# Fitting a nanobody to a mixed polar and nonpolar site on MutT

A surface that mixes charged groups with rings and aliphatic side chains poses a double problem: a binder must cover the nonpolar parts without stripping water from polar groups that it cannot pair. The site considered here, on the DNA mismatch repair protein MutT from Actinomycetota, is such a surface, and the binder is a nanobody (VHH). All structures and effects on binding are computed predictions, not measurements.

Target sequence: MSRATRRVDYWRDPNAPKPTSRRTSASVFVLDKQGRLLLLRRVDNDLWTIPTGGVKKGETVSQAGVRECHEETGITVEAVGLVGVFSTPEHVIAYYHGDRLDEVRQPINICFRARMVGGVITPQASEASEVRWVDPRDLDHYPIHPALRARIDHGLNSRTPYFA

Starting nanobody: EVQLVESGGGLVQPGGSLRLSCAASGFPNFEFYAIGWVRRAPGKGEELVAYIRPFDGKTWYADSVKGRFTISADISKNTAYLQMNSLRVEDTAVYYCARLAPGRLGLDTPEYWGQGTLVTVSS

In silico complex, binder last:
């Protein structure tokens, strides 16, 4: 994703552009020992979310989640369970280069529950402007897109994986 | 670049009304940020007056303005508004639009400021 790329998420929006692609992505829901959630501030839309990225050739989706977490945040994790599979067409992501619409993605996101095993917060400047351990009681004070907040809420409130 | 441009200030008599506007540009996802108003009266520090988070309509008001001021937003115009009714001499200040930082402590802390618009309430 280049520095010129801009991201706009749509959630349950009848005016959303129609998808031109479906992409598999992995994310990790990580709590520390104090129950704080690992969040990052995305460069491409200035919103907060959990570590997330695409699956590369030659890796499993859980390997992708672990790799993306380390790349974006510096934190090393081990996947220990599943929060859920989040694939609803009600969530689409438009990617722009300048004013030109390049892709409308319907994400197929596999969200893993993960345990920190090492590392120190080191934001990847091209992807994340900030990384924090955030008390879940403070989540309403962060600008988090509703489509992504649903994943976080399920991770906090249920031990049974969501699937659709 | 983030820009916040205020308008609507002026001179008004006590008991009067004014409506301030804040046009935001230079960032996506306007509706997910807390946008608010901070005022600075002569000889006083800064006071957070009100904020709104447009996507869910969450608002907050300082006790000094509750019941008299109403904050609102028009997402389609990336604009926040402060309707100030029943104005008093002590409301005289420069009013700055602000985008507040995320997190509990951040809602007291502007990340970005406008240039300010003067409101003068006098007989």
């Amino acid at each position: 994703m280049s520095r010129a790329t801009r991201r706009v998420d749509y959630w349950r929006d009848p005016n959303a552009p129609k998808p031109t692609s479906r992409r598999t992505s992995a994310s990790v829901f990580v709590l520390d020992k104090q129950g704080r959630l690992l969040l990052l501030r995305r460069v491409d839309n200035d919103l907060w979310t959990i570590p997330t990225g695409g699956v590369k050739k030659g890796e499993t989706v859980s390997q992708a989640g672990v790799r993306e977490c380390h790349e974006e945040t510096g934190i090393t994790v081990e996947a220990v369970g599943l929060v859920g599979v989040f694939s609803t067409p009600e969530h689409v992501i438009a990617y722009y280069h300048g004013d030109r619409l390049d892709e409308v993605r319907q994400p197929i996101n596999i969200c893993f529950r993960a345990r920190m095993v090492g590392g120190v917060i080191t934001p990847q400047a091209s992807e994340a402007s900030e990384v924090r351990w955030v008390d879940p009681r403070d989540l309403d004070h962060y600008p988090i897109h509703p489509a992504l907040r649903a994943r976080i809420d399920h991770g906090l409130n249920s031990r049974t994986p969501y699937f659709a | 670049e983030v820009q916040l441009v205020e308008s609507g200030g002026g001179l008004v008599q006590p008991g009067g009304s004014l409506r301030l506007s804040c046009a935001a540009s230079g960032f996506p996802n306007f509706e997910f940020y807390a946008i608010g108003w901070v005022r600075r009266a002569p000889g006083k520090g800064e006071e957070l007056v009100a904020y709104i988070r447009p996507f869910d309509g969450k608002t907050w008001y300082a006790d000094s303005v509750k019941g008299r001021f109403t904050i609102s937003a028009d997402i389609s115009k990336n604009t926040a508004y402060l309707q100030m009714n029943s104005l008093r001499v002590e409301d005289t200040a420069v009013y700055y639009c602000a985008r507040l930082a995320p997190g509990r402590l951040g809602l007291d802390t502007p990340e970005y400021w406008g240039q300010g618009t003067l409101v003068t309430v006098s007989s």

Residues are numbered sequentially along each chain, not by an antibody scheme. Each mutant carries one swap in the nanobody and is compared with the best design so far.

## 1. P to I at position 102

The modelled interaction gets weaker. In the starting design, P102 of CDR3 rests against target W48 and Y142. The mutant cannot be placed reliably, so its contacts are unknown. Isoleucine is also nonpolar, which suggests that proline's compact ring or its restraint of the backbone is what matters.

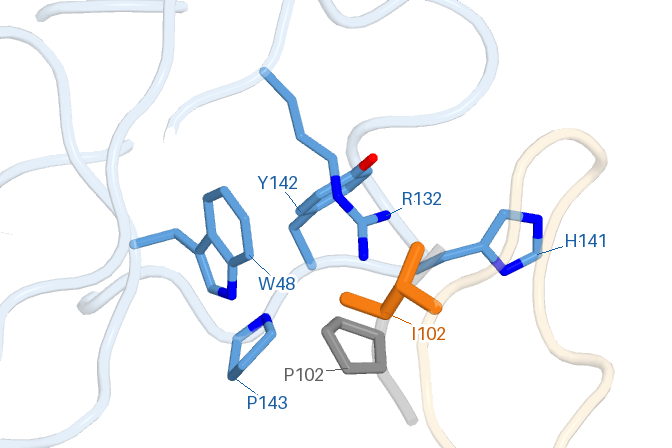
P to I at position 102 near target W48, H141 and Y142, with the old side chain gray, the new one orange and target residues blue. The close-ups each come from a single predicted structure, whose polar contacts are dashed; some don't hold up in repeat predictions, and the text doesn't count them.

## 2. G to W at position 103

By the model, this mutant is less likely to bind. The backbone of G103 in CDR3 hydrogen-bonds to that of target H141, whereas tryptophan yields no trustworthy arrangement. Such a close approach may leave no room for a large ring.

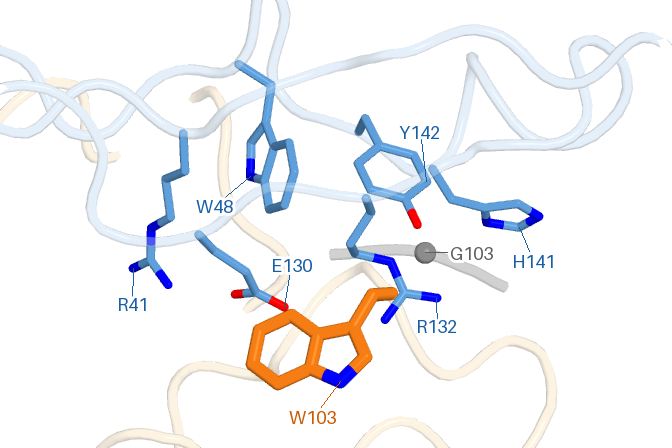
G to W at position 103, with target W48, R132, H141 and Y142.

## 3. F to E at position 32

This swap weakens the predicted interaction. F32 of CDR1 lies against target L47, P143, H145 and P146. The mutant's placement is uncertain, but a carboxylate is probably a poor substitute for a phenyl ring on this largely nonpolar patch.

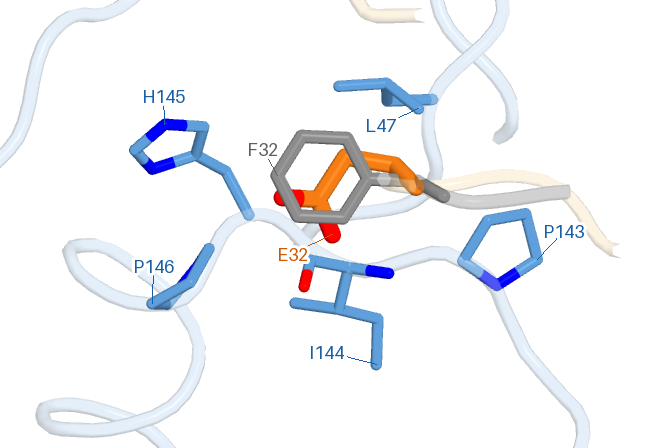
F to E at position 32, with target L47, P143, H145 and P146.

## 4. R to L at position 53

Binding becomes less likely in the model. R53 of CDR2 hydrogen-bonds to the backbone of target D140. A leucine side chain cannot donate such a bond, a plausible cause, although there is no dependable structure to check.

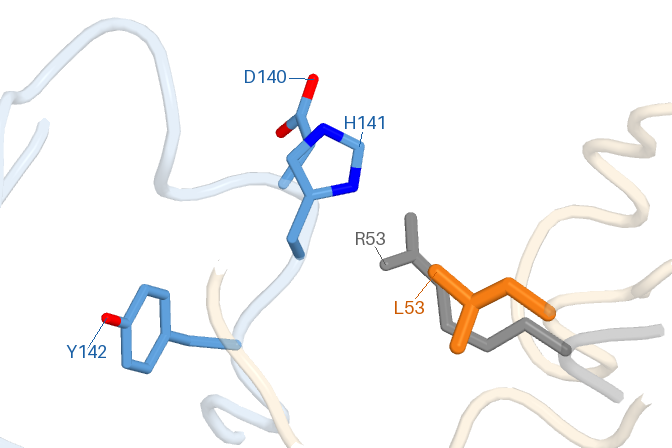
R to L at position 53, with target D140, H141 and Y142.

## 5. P to E at position 102

The computed interaction is weaker, and the starting design stays in place. Again the model settles on no clear binding geometry. Like isoleucine, glutamate removes the ring that meets target W48 and Y142, and its charge may be a further burden beside those aromatic groups.

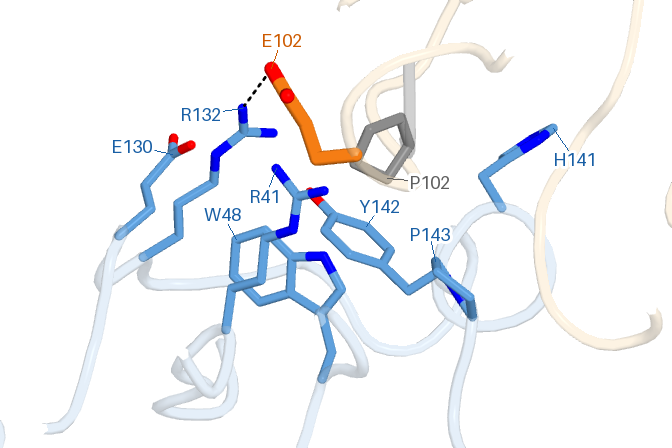
P to E at position 102, with target W48, R132, H141 and Y142.

## 6. D to L at position 108

The modelled interaction gets much stronger, and this mutant becomes the best design so far. D108 of CDR3 has no consistent partner, but L108 presses against target H141. Leucine can cover a histidine ring without the cost of dehydrating a charge, which may explain the gain.

The surrounding interface shifts too. Binder P102 now also meets H141, binder R53 forms a salt bridge with target D140, and binder Y33 hydrogen-bonds to the backbone of target N45. Meanwhile, binder P28 and N29 let go of N45, and binder F32 leaves target P143.

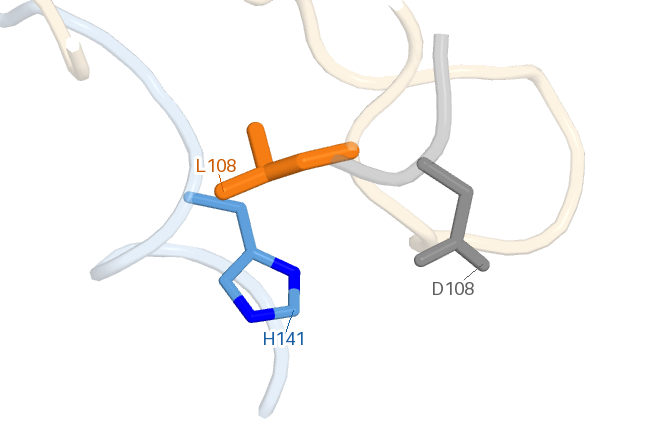
D to L at position 108 beside target H141, with the old binder laid onto the new pose.

## 7. L to H at position 108

The model finds this mutant far less likely to bind. Histidine still touches target H141, but the salt bridges from binder R53 and K58 to target D140 disappear. Since aspartate and histidine both fare worse than leucine, the position seems to need nonpolar character as well as contact.

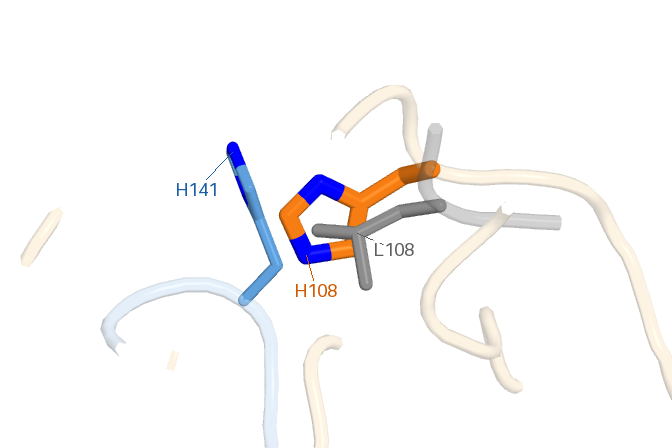
L to H at position 108, beside target H141.

## 8. L to I at position 107

Predicted binding is about the same, so leucine stays. In the best design so far, L107 of CDR3 has no persistent contact, and isoleucine only grazes target H141. Binder F55 gains contact with target W11, without evident benefit. Position 107 appears peripheral enough to accept either isomer.

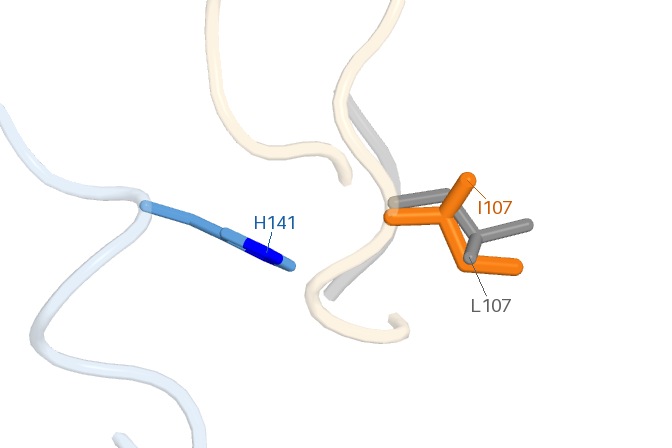
L to I at position 107, beside target H141.

## 9. E to D at position 111

The modelled interaction hardly changes, and the swap is not kept. E111 of CDR3 forms a salt bridge with target R41 but also lies near the negative charge of target D46. The shorter aspartate only just reaches R41, while CDR1 hydrogen bonds rearrange around target N45 and D46. Lost attraction may be balanced by reduced repulsion or by those new bonds.

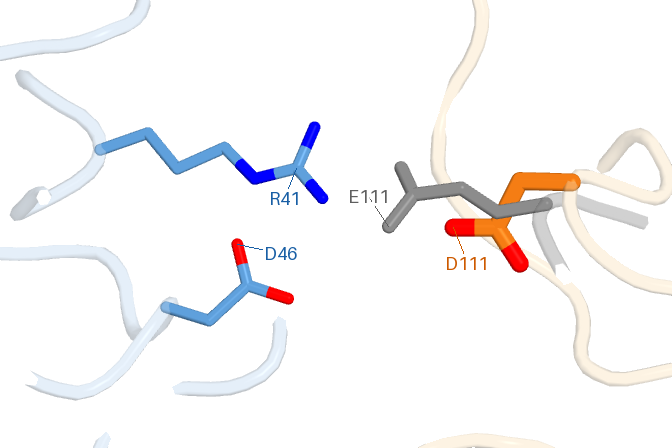
E to D at position 111, with target R41 and D46.

## 10. E to K at position 111

Here the predicted interaction gets much weaker. The salt bridge to target R41 gives way to a close approach of positive charges. Given that aspartate is tolerated, repulsion probably matters more than loss of the bridge itself.

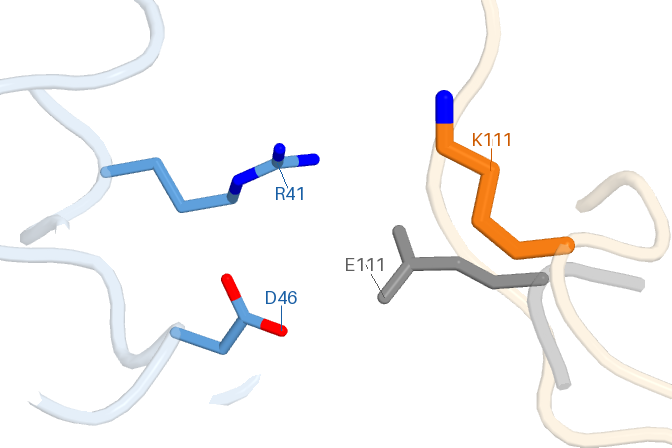
E to K at position 111, with target R41 and D46.

## 11. P to I at position 102

Made in the design carrying L108, this swap leaves binding far less likely, by the model. Isoleucine keeps proline's packing against target H141 and Y142 and its backbone hydrogen bond to target R132. The losses lie elsewhere: binder G103 no longer bonds to R132, and binder R53 and K58 lose their salt bridges to target D140. Proline may therefore hold the loop in a shape that positions other residues, which would fit mutants 1 and 5 as well.

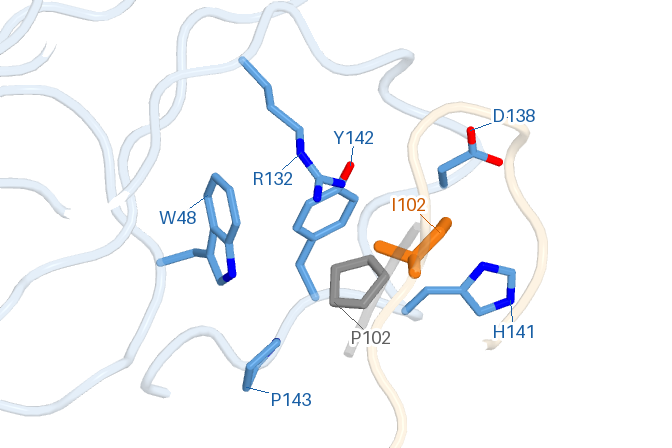
P to I at position 102, with target R132, H141 and Y142.

## 12. Y to F at position 33

The computed interaction strengthens greatly, and the swap is carried forward. Either ring at this CDR1 position sits against target D46, L47 and P143, but phenylalanine lacks the hydroxyl, and the hydrogen bond to the backbone of target N45 goes. Binder P28 gains contact with N45 and binder F55 with target W11, while binder R53 loses its salt bridge to target D140.

An interfacial hydrogen bond replaces bonds to water, so it need not be a net gain. Removing the hydroxyl may lower that cost or let the ring settle better.

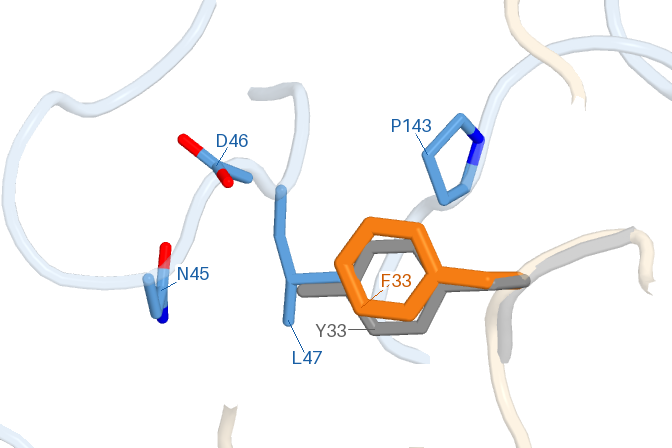
Y to F at position 33, with target N45, D46, L47 and P143.

## 13. F to Y at position 55

By the model, this mutant is about as likely to bind, and phenylalanine is retained. Both rings at this CDR2 position lean on target W11 and P146. Tyrosine adds a hydrogen bond to W11, which perhaps only repays the cost of taking its hydroxyl out of water.

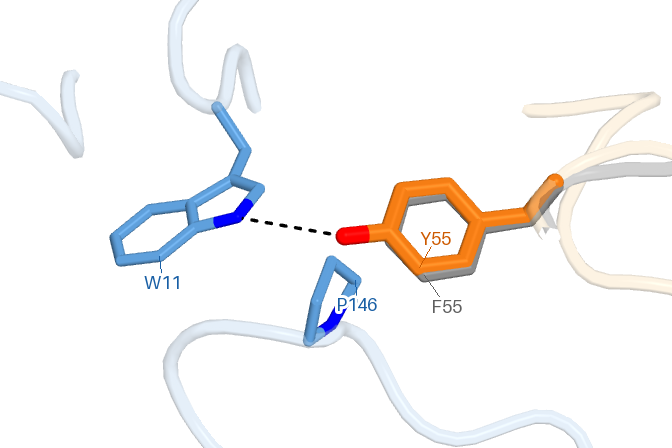
F to Y at position 55, with target W11 and P146.

## 14. F to E at position 32

With L108 and F33 in place, this swap makes the modelled interaction much weaker. Glutamate still reaches target L47 and P146 but loses target H145, and binder F55 parts from target W11. As in mutant 3, the patch seems to suit a broad nonpolar ring better than a charge.

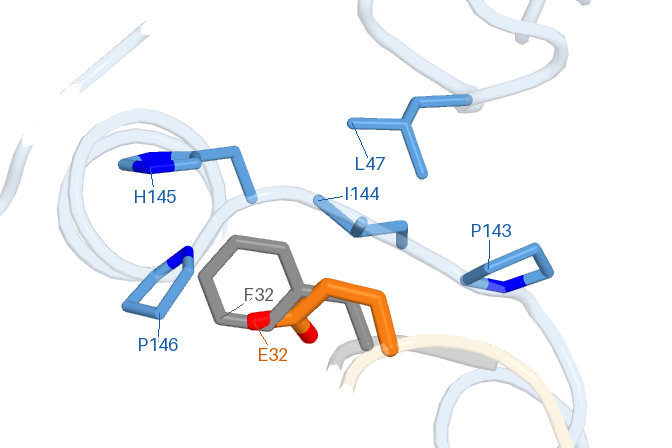
F to E at position 32, with target L47, H145 and P146.

## 15. A to F at position 34

The predicted interaction gets stronger, making this mutant the best design so far. A34 of CDR1 has no lasting contact, whereas phenylalanine reaches target H141, which binder L108 also touches. The salt bridge from binder R53 to target D140 returns. Fuller coverage of the histidine is a likely contributor.

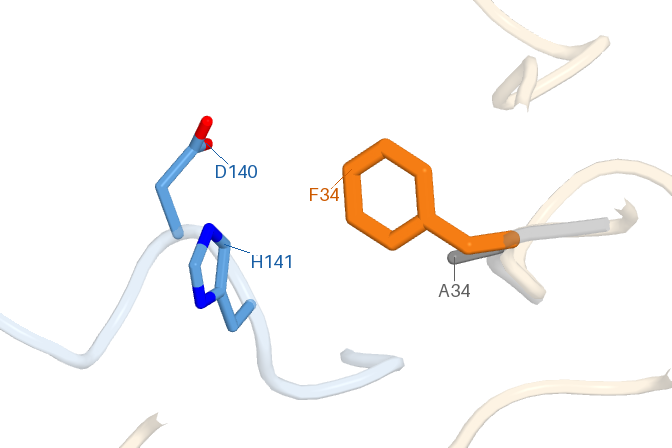
A to F at position 34, with target D140 and H141.

## 16. F to Y at position 33

Binding is less likely in the model, so F33 remains. Tyrosine restores the hydrogen bond to the backbone of target N45 and keeps the packing against target D46, L47 and P143. The contacts alone do not explain the decline, but it agrees with mutant 12: the hydroxyl appears to cost more than it returns.

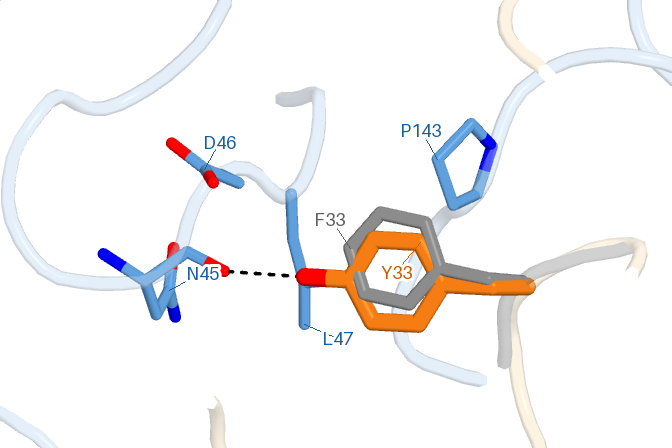
F to Y at position 33, with target N45, D46, L47 and P143.

## What this target wants from a binder

The best design overall is mutant 15, which combines D to L at position 108, Y to F at position 33 and A to F at position 34. Its modelled interaction is much stronger than that of the start, and its interface is predicted with confidence.

Final nanobody: EVQLVESGGGLVQPGGSLRLSCAASGFPNFEFFFIGWVRRAPGKGEELVAYIRPFDGKTWYADSVKGRFTISADISKNTAYLQMNSLRVEDTAVYYCARLAPGRLGLLTPEYWGQGTLVTVSS

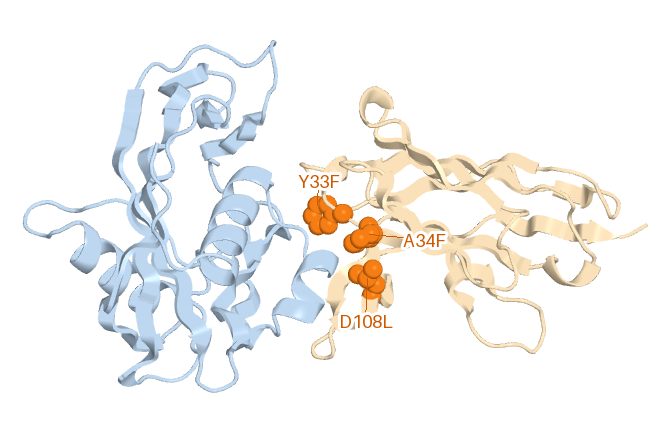
The whole final complex, with the target pale blue, the binder pale orange and the side chains that differ from the start as orange spheres.

The predictions favor nonpolar packing, with phenylalanines at binder positions 32 and 33 on the patch around target L47, and binder F34 and L108 against target H141. At binder position 55, phenylalanine and tyrosine serve about equally against target W11 and P146. In CDR3 they favor keeping P102 and G103, probably for loop shape and close backbone approach.

Among the polar contacts, they favor arginine at binder position 53 beside target D140, and an acidic side chain of either length at position 111 facing target R41. They argue against glutamate at binder position 32, tyrosine at 33, leucine at 53, isoleucine or glutamate at 102, tryptophan at 103, aspartate or histidine at 108, and lysine at 111.